The target is a MazF family transcriptional regulator from Euryarchaeota, and the sequence used here may be just one domain of it. Its binding site combines strands, a short helix and neighbouring loops.

Target sequence: MLVKGKIVLIPFPFTDLTTSKLRPTLILLERRKDVVGVFISSRVPEEPSQTEVVVEEDHPEFRQTGLKKSSVIRLDKVATISKDLLVGEIGEVGPSLKKTINERLRELYSL

Starting minibinder, 81 residues: SLRDYTLQDFIDRLSPAEAARFREQFIKIFGKAAAGAELSPGERELYRFFKRLLMALYYGGLSDRELQDFVEEYRRIIRSQ

Modelled complex:
């Protein structure tokens, strides 16, 4: 089952309900028992860095992401996450976002 | 009418004893899930309920009746355990 490119919800942190948040997470890689993803935040910076891909509400592909409001994909906030922790899938990145994200990943993680 | 209820709105419909139990179960079960630990059948049923509740709250647009339906389902699950 392929979840690459999907946006899922993950409770993080989950040790205290008062601080716990459902974080949208873009899945980059699927392994047998876990996935590798990057966190998405609704705190959009005024001047995004190279690690930040902004998805505004008026982006043509915004609706298919399942995000509720303008958001930023934090390509430096990488985590390996147990598949059991995935609450549910809310959407996916579309072709234009994939192109942007792949270009940024190449730039950031090339040795 | 339809609203974007929060998890706290759900918890506020529970008795104090139910709310305390809900918080303990939530933290325990998601902690086990994060650690890859095995869930008992009862824990797994409750985990499936938590996922459905969280997804419904995320999408929003729930009626008062629909939120109350979740409360009644939670009570049914914990009563059966």
């Amino acid at each position: 089952m392929l979840v690459k490119g999907k946006i899922v919800l993950i409770p993080f942190p989950f040790t205290d309900l008062t601080t716990s948040k459902l974080r949208p997470t873009l899945i980059l890689l699927e392994r047998r028992k876990d996935v590798v993803g990057v966190f998405i935040s609704s705190r959009v910076p005024e001047e995004p860095s190279q690690t930040e891909v902004v998805v505004e509400e008026d982006h043509p592909e915004f609706r298919q992401t399942g995000l509720k409001k303008s958001s930023v994909i934090r390509l430096d906030k990488v985590a390996t996450i147990s598949k059991d922790l995935l609450v549910g899938e809310i959407g996916e990145v579309g072709p234009s976002l994939k192109k942007t994200i792949n270009e940024r990943l190449r730039e950031l993680y090339s040795l | 009418s339809l609203r974007d209820y929060t998890l706290q709105d759900f918890i506020d419909r529970l008795s104090p004893a139910e709310a305390a139990r809900f918080r303990e179960q939530f933290i325990k079960i998601f902690g086990k899930a994060a650690a890859g630990a095995e869930l008992s059948p009862g824990e797994r049923e409750l985990y499936r309920f938590f996922k459905r509740l969280l997804m419904a709250l995320y999408y929003g647009g729930l009626s008062d009746r629909e939120l109350q339906d979740f409360v009644e389902e939670y009570r049914r699950i914990i009563r059966s355990q």

On the target, strand residues L9, L22, V87, G88 and I90 form a largely nonpolar patch, bordered by G66 and K68 on one side and by S82, D84, L85 and L86 on another. Nearby, P11 leads into a loop running through F14 and L17. The starting binder lays helix 3 across the strands, while helix 2 meets this loop and the region around D84.

All structures and binding effects described here are model predictions, and none is an experimental finding. Each round makes substitutions in the reference, meaning the best design so far, and is compared with it.

Round 1 logs L to S at position 7, K to Y at position 51 and L to V at position 54. Predicted affinity for the target falls sharply, and the model cannot place the binder reliably. In the reference, binder K51 hydrogen bonds to the backbone of target L86, and binder L54 rests against target L22 and V87. Losing the lysine's amine and shortening the leucine may both hurt, though their effects cannot be separated from the change at position 7. The starting design stays the reference.

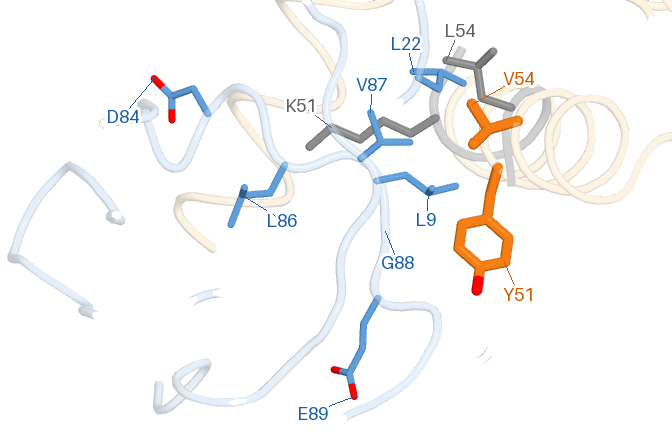
K to Y at position 51 and L to V at position 54, with old side chains gray, new ones orange, and target residues including L22, L86 and V87 blue. The close-ups each come from a single predicted structure, whose polar contacts are dashed; the text goes by what most predictions agree on, which may be fewer bonds.

In round 2, the likely effect of R to E at position 23, F to Y at position 26 and Y to R at position 59 is that predicted binding gets stronger. Positions 23 and 26 still lie against target L17, position 59 stays at the fringe near target K68 and E89, and binder F30 gains contact with target L85. The new glutamate sits near the like charge of target D16, so the contacts do not readily explain the gain. All three substitutions enter the reference.

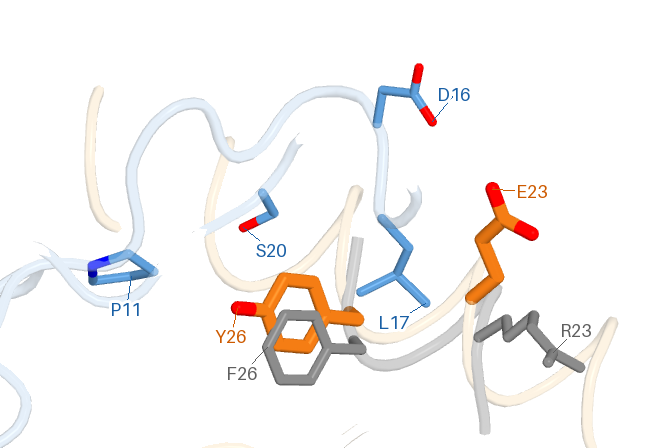
F to Y at position 26 and R to E at position 23, beside target D16, L17 and S20.

The round 3 variant, E to D at position 23, is expected to be about as able to bind as the reference. The shorter acid keeps the contact with target L17 and no longer crowds target D16, while binder Y26 gains a hydrogen bond to target S20. This suggests that the repulsion costs little. The reference keeps E23.

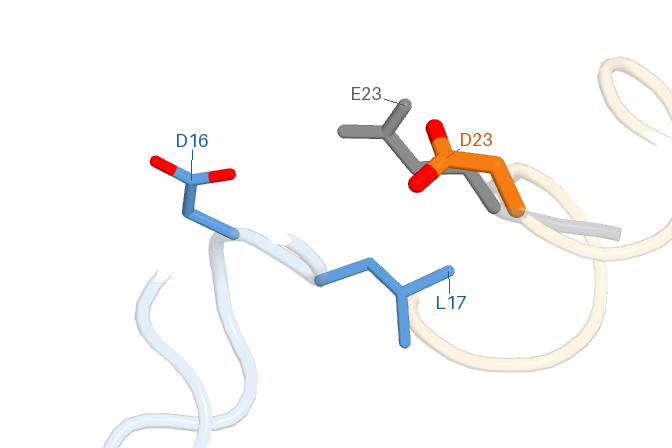
E to D at position 23, beside target D16 and L17.

With E to L at position 23, L to V at position 54 and Y to E at position 58, the round 4 variant is predicted to associate far less readily, and it has no dependable bound structure. In the reference, binder Y58 lies against target L9, K68 and I90 and hydrogen bonds to the backbone of target G66. Glutamate is probably a poor replacement for that broad ring, and valine again shortens position 54. The substitutions are dropped.

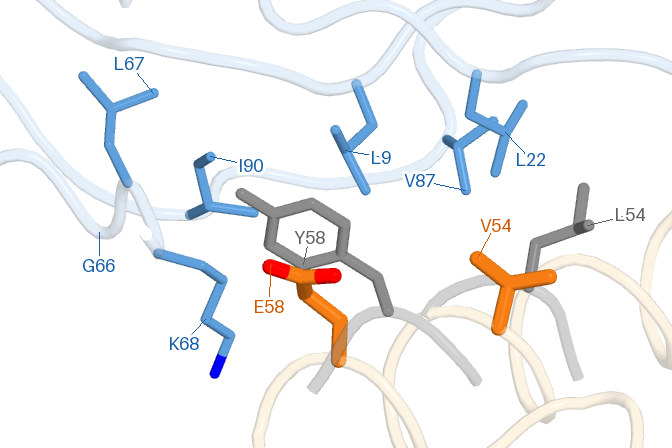
Y to E at position 58 and L to V at position 54, among target L9, L22, K68, V87 and I90.

Round 5 logs F to I at position 30 and M to I at position 55. Predicted affinity worsens. Binder I30 still meets target P11 and F14 but loses L85, while binder I55 keeps target V87 and G88 and adds L9. Binder K51 also loses its hydrogen bond to target L86. Both replacements branch close to the backbone, which may fit less well than a long ring or flexible chain. Neither is kept.

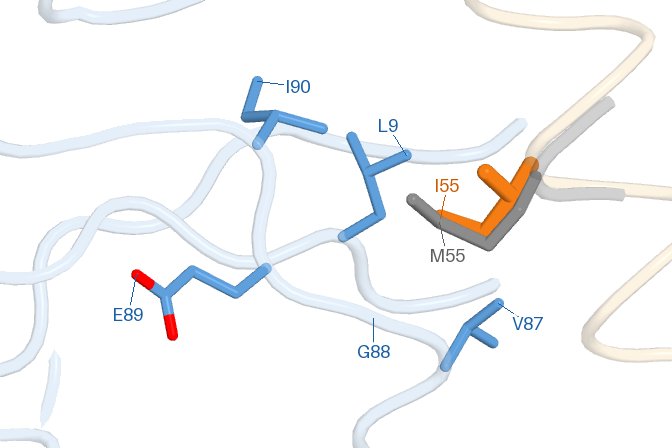
M to I at position 55, facing target L9, V87 and G88.

In round 6, the expected effect of I to K at position 11, E to D at position 23 and R to Y at position 59 is that binding stays about the same. Position 11 only grazes target L17 before and after, and position 59 remains loosely near target K68 and E89. The aspartate again avoids target D16. These rim positions appear to accept quite different chemistry, and the reference is unchanged.

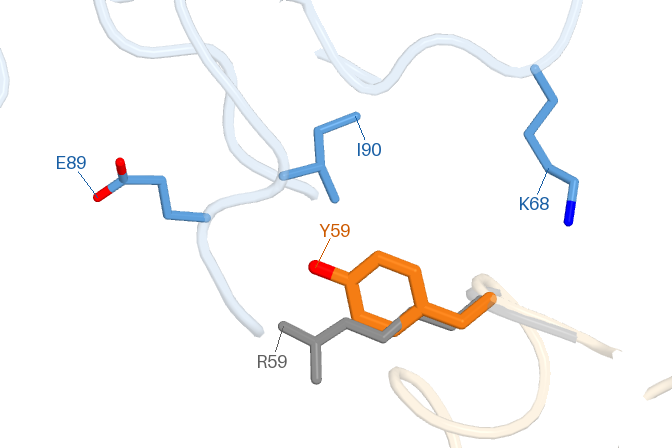
R to Y at position 59, near target K68, E89 and I90.

The round 7 variant, with I to E at position 27, K to R at position 51 and M to L at position 55, is predicted to be much less able to bind. Binder E27 loses the isoleucine's contact with target T15, and binder L55 merely skims target V87 and G88, where methionine sits snugly. Binder R51 hydrogen bonds to the backbone of both target L86 and V87, but that apparently cannot offset the looser nonpolar fit. The set is discarded.

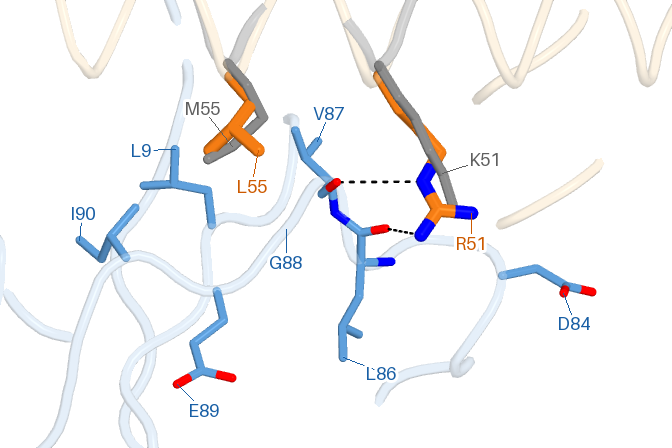
M to L at position 55 and K to R at position 51, along target L86, V87 and G88.

With Y to Q at position 26, the round 8 variant is predicted to associate about as readily as the reference. Glutamine keeps the contact with target L17, hydrogen bonds to its backbone and also meets target D16. Binder F30 moves against L17 as binder F22 and E23 leave it. An aromatic ring therefore seems unnecessary at position 26, though the reference retains it.

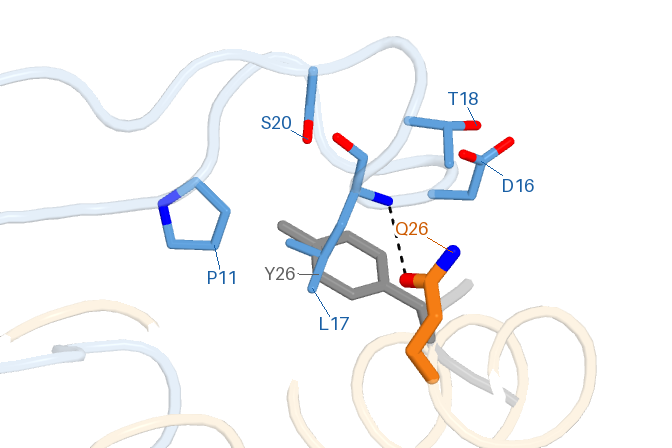
Y to Q at position 26, beside target D16, L17 and T18.

Round 9 logs Y to V at position 58 and G to Q at position 60. Predicted affinity drops steeply, and the binder's placement becomes uncertain. Valine is nonpolar, but it lacks the tyrosine's hydroxyl and is probably too small to span target L9, K68 and I90. Binder G60 hardly meets target K68, although replacing a loop glycine could strain the binder itself. Both substitutions are dropped.

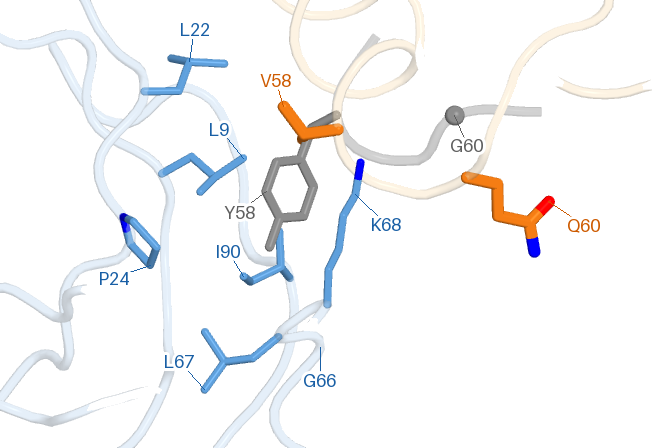
Y to V at position 58 and G to Q at position 60, near target L9, G66, K68 and I90.

In round 10, the likely effect of F to I at position 30, L to W at position 54 and Y to V at position 58 is that modelled binding gets much weaker. No trustworthy complex emerges. The variant removes the rings that meet target P11 and F14 in one place and L9 and I90 in another. Tryptophan may also be too bulky beside target L22 and V87, but it is not tested alone. The reference stands.

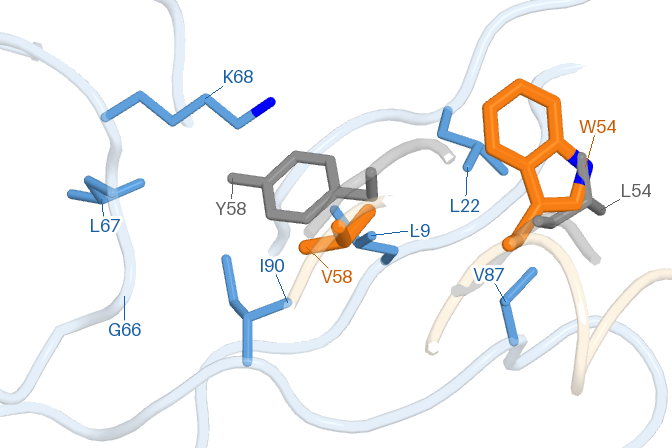
Y to V at position 58 and L to W at position 54, among target L9, L22, V87 and I90.

The round 11 variant, with L to F at position 7, E to K at position 23 and A to K at position 33, is expected to be far less able to bind. Binder F7 gains firmer contact with target L17, binder K23 still meets it, and binder K33 forms a salt bridge with target D84. However, position 33 loses its backbone hydrogen bond to target S82 and its contact with L85, and binder K51 loses its bond to target L86. A long side chain may disrupt the close approach that alanine allows. Nothing is carried forward.

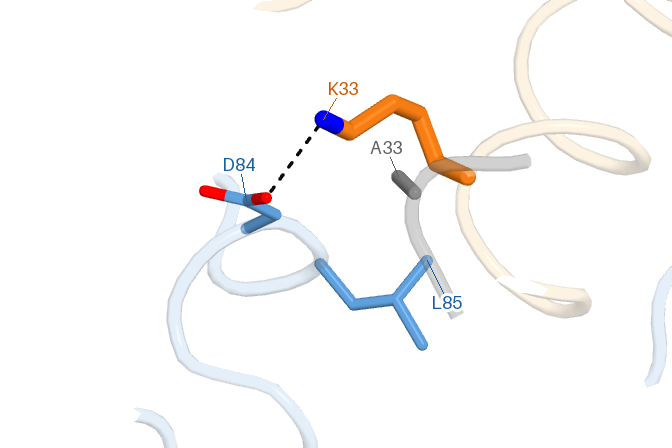
A to K at position 33, beside target D84 and L85.

With K to D at position 51 and Y to K at position 58, the round 12 variant is predicted to associate far less readily, and the model finds no convincing way to seat it. Aspartate cannot donate the lysine's hydrogen bond to the backbone of target L86. Lysine at position 58 gives up the ring and would bring a positive charge near target K68. Either could be responsible, and neither is kept.

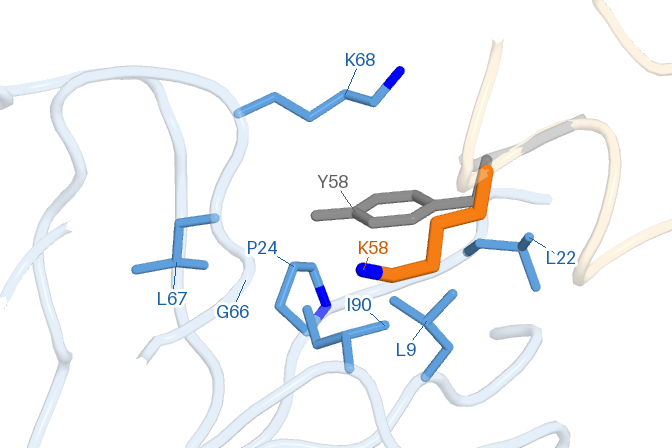
Y to K at position 58, overlaid on the reference pose near target L9, K68 and I90.

Round 13 logs R to Y at position 21 and Y to K at position 26. Predicted affinity improves. Position 21 makes no lasting contact with the target in either form, and binder K26 gives up the ring's contact with target L17 and only brushes S20. Elsewhere, binder R44 forms a salt bridge with target D84, binder K51 hydrogen bonds to the D84 backbone, and binder E23 no longer crowds target D16. The benefit may come from a shift in how the binder sits. This variant becomes the reference.

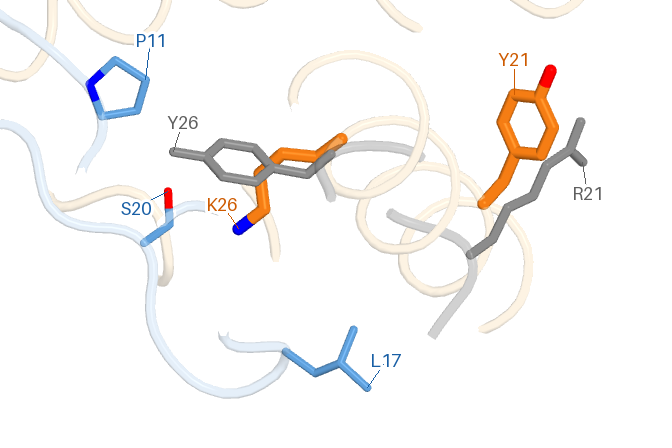
Y to K at position 26 and R to Y at position 21, with target P11, L17 and S20.

In round 14, the likely effect of Y to L at position 47 is that predicted binding gets stronger. Leucine keeps the contact with target D84 but loses the tyrosine's hydrogen bond to its backbone. Binder F30 gains contact with target L85, and binder A33 with both D84 and L85, although binder A34 leaves L85 and binder Y58 loses its bond to target G66. The smaller side chain may let helix 2 settle better against the target's short helix. The substitution joins the reference.

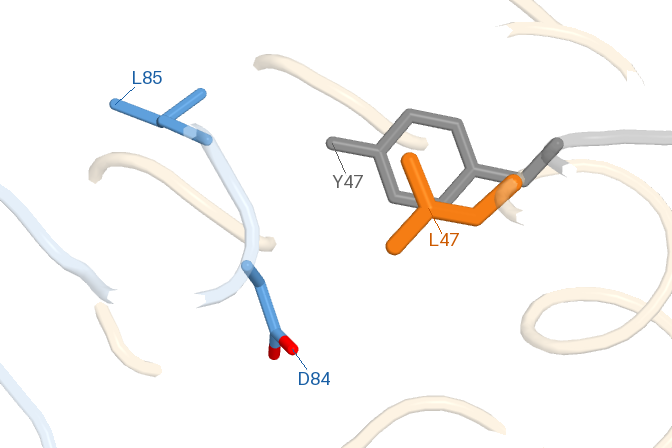
Y to L at position 47, beside target D84 and L85.

The round 15 variant, with K to Y at position 26 and I to V at position 27, is expected to be about equally able to bind. In the current reference, binder K26 hydrogen bonds to the backbone of target L17. Tyrosine instead lies against L17 and hydrogen bonds to target S20, while position 27 shifts from target T18 to T15 and D16. These look like even trades along an accommodating loop, and the reference stays.

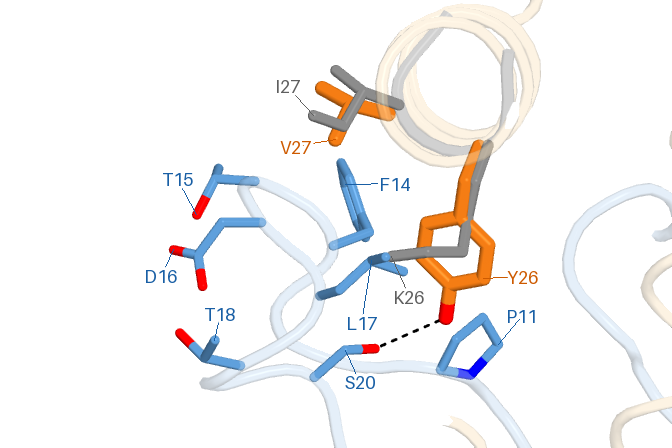
K to Y at position 26 and I to V at position 27, along target T15, D16, L17, T18 and S20.

With I to V at position 27, G to A at position 31 and G to Q at position 61, the round 16 variant is predicted to associate about as readily as the reference. Valine meets target L17 instead of T18, position 31 loses a marginal contact with L17, and position 61 remains clear of the target. Little changes at the interface, and none of the three is adopted.

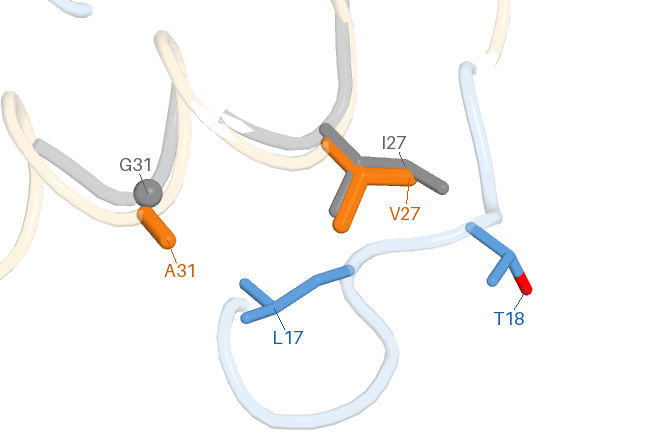
I to V at position 27 and G to A at position 31, near target L17 and T18.

Round 17 logs E to Q at position 23 and M to R at position 55. Predicted affinity is much worse. Binder Q23 only grazes target L17, and binder F30 loses contact with it. Binder R55 hydrogen bonds to the backbone of target E89 but gives up the methionine's fit against V87 and G88. Since position 23 has tolerated other changes, placing a charge over this nonpolar patch is the likelier cause. Both are discarded.

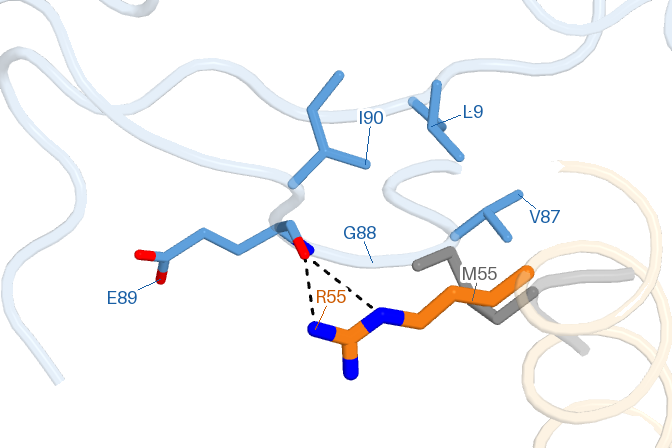
M to R at position 55, facing target V87, G88 and E89.

In round 18, the likely effect of Q to E at position 8 and K to Y at position 26 is that computed binding gets neither stronger nor weaker. Position 8 stays away from the target. Tyrosine again exchanges the lysine's backbone hydrogen bond for contact with target L17 and a bond to target S20. Several neighbouring binder residues gain contact with L17 while binder F30 loses it, apparently to no net benefit. The reference keeps K26.

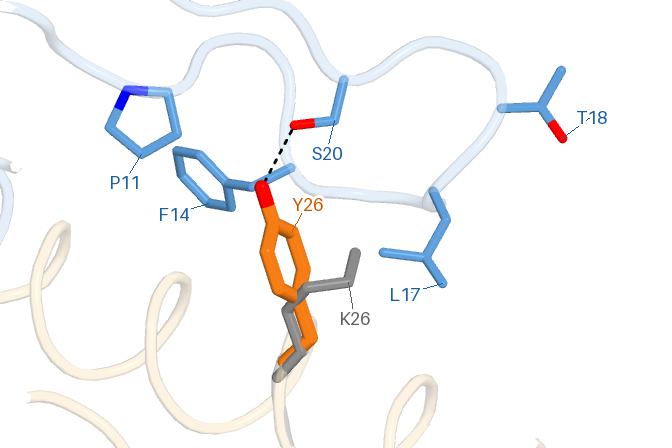
K to Y at position 26, beside target L17, T18 and S20.

The round 19 variant, with D to R at position 12, I to V at position 27 and A to R at position 35, is predicted to be about as able to bind as the reference. Neither position 12 nor position 35 engages the target before or after, which may explain why the added positive charge matters little. Valine again moves from target T18 to L17. The reference is unchanged.

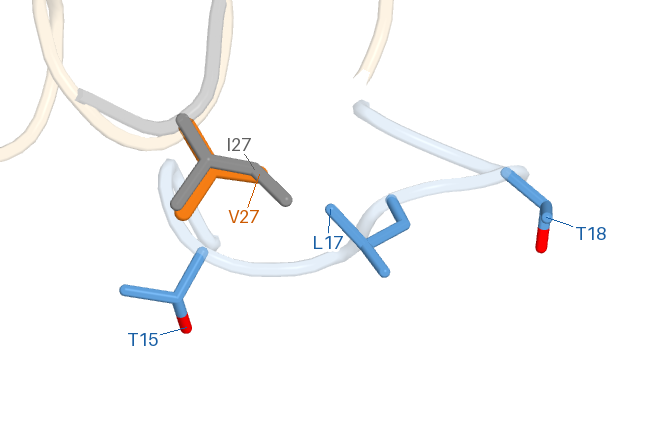
I to V at position 27, near target T15, L17 and T18.

The best design overall is the round 14 variant, which has a confidently modelled interface and is predicted to bind far better than the start. It carries R to Y at position 21, R to E at position 23, F to K at position 26, Y to L at position 47 and Y to R at position 59. Only the gain at position 47 is isolated by a single substitution.

Final sequence: SLRDYTLQDFIDRLSPAEAAYFEEQKIKIFGKAAAGAELSPGERELLRFFKRLLMALYRGGLSDRELQDFVEEYRRIIRSQ

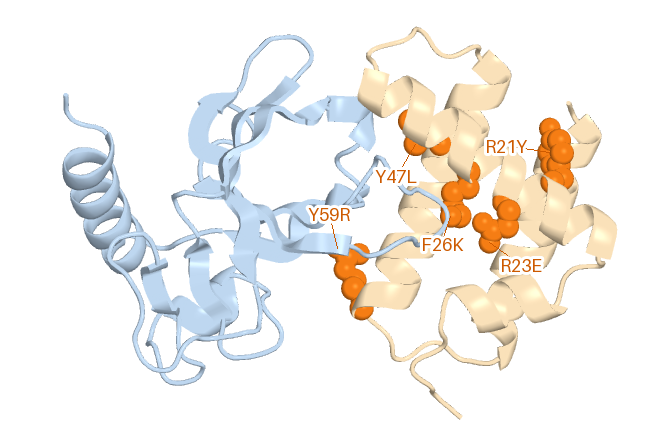
The final complex, with the target pale blue, the binder pale orange and side chains that differ from the start as orange spheres.

For this target, the predictions favor a nonpolar face on binder helix 3, with leucine at position 54 against target L22 and V87, methionine at 55 over V87 and G88, and tyrosine at 58 across L9, K68 and I90. Around the target's short helix, they favor lysine at binder position 51 to bond with the D84 and L86 backbone, and leucine rather than tyrosine at 47, with binder R44 pairing with D84. On binder helix 2, they favor phenylalanine at 30 against target P11, L17 and L85, and a small alanine at 33, whose backbone bonds to target S82.

The rim is more forgiving in the models. Binder position 26 accepts aromatic, polar or charged side chains, 27 takes isoleucine or valine, and 11, 23 and 59 tolerate some variation. The predictions argue against shrinking the rings at 30 and 58, resizing 54, putting charge on the nonpolar patch, or trading a close fit for a new salt bridge or hydrogen bond. These cautions come from combined substitutions, so the cost of each individual change remains uncertain.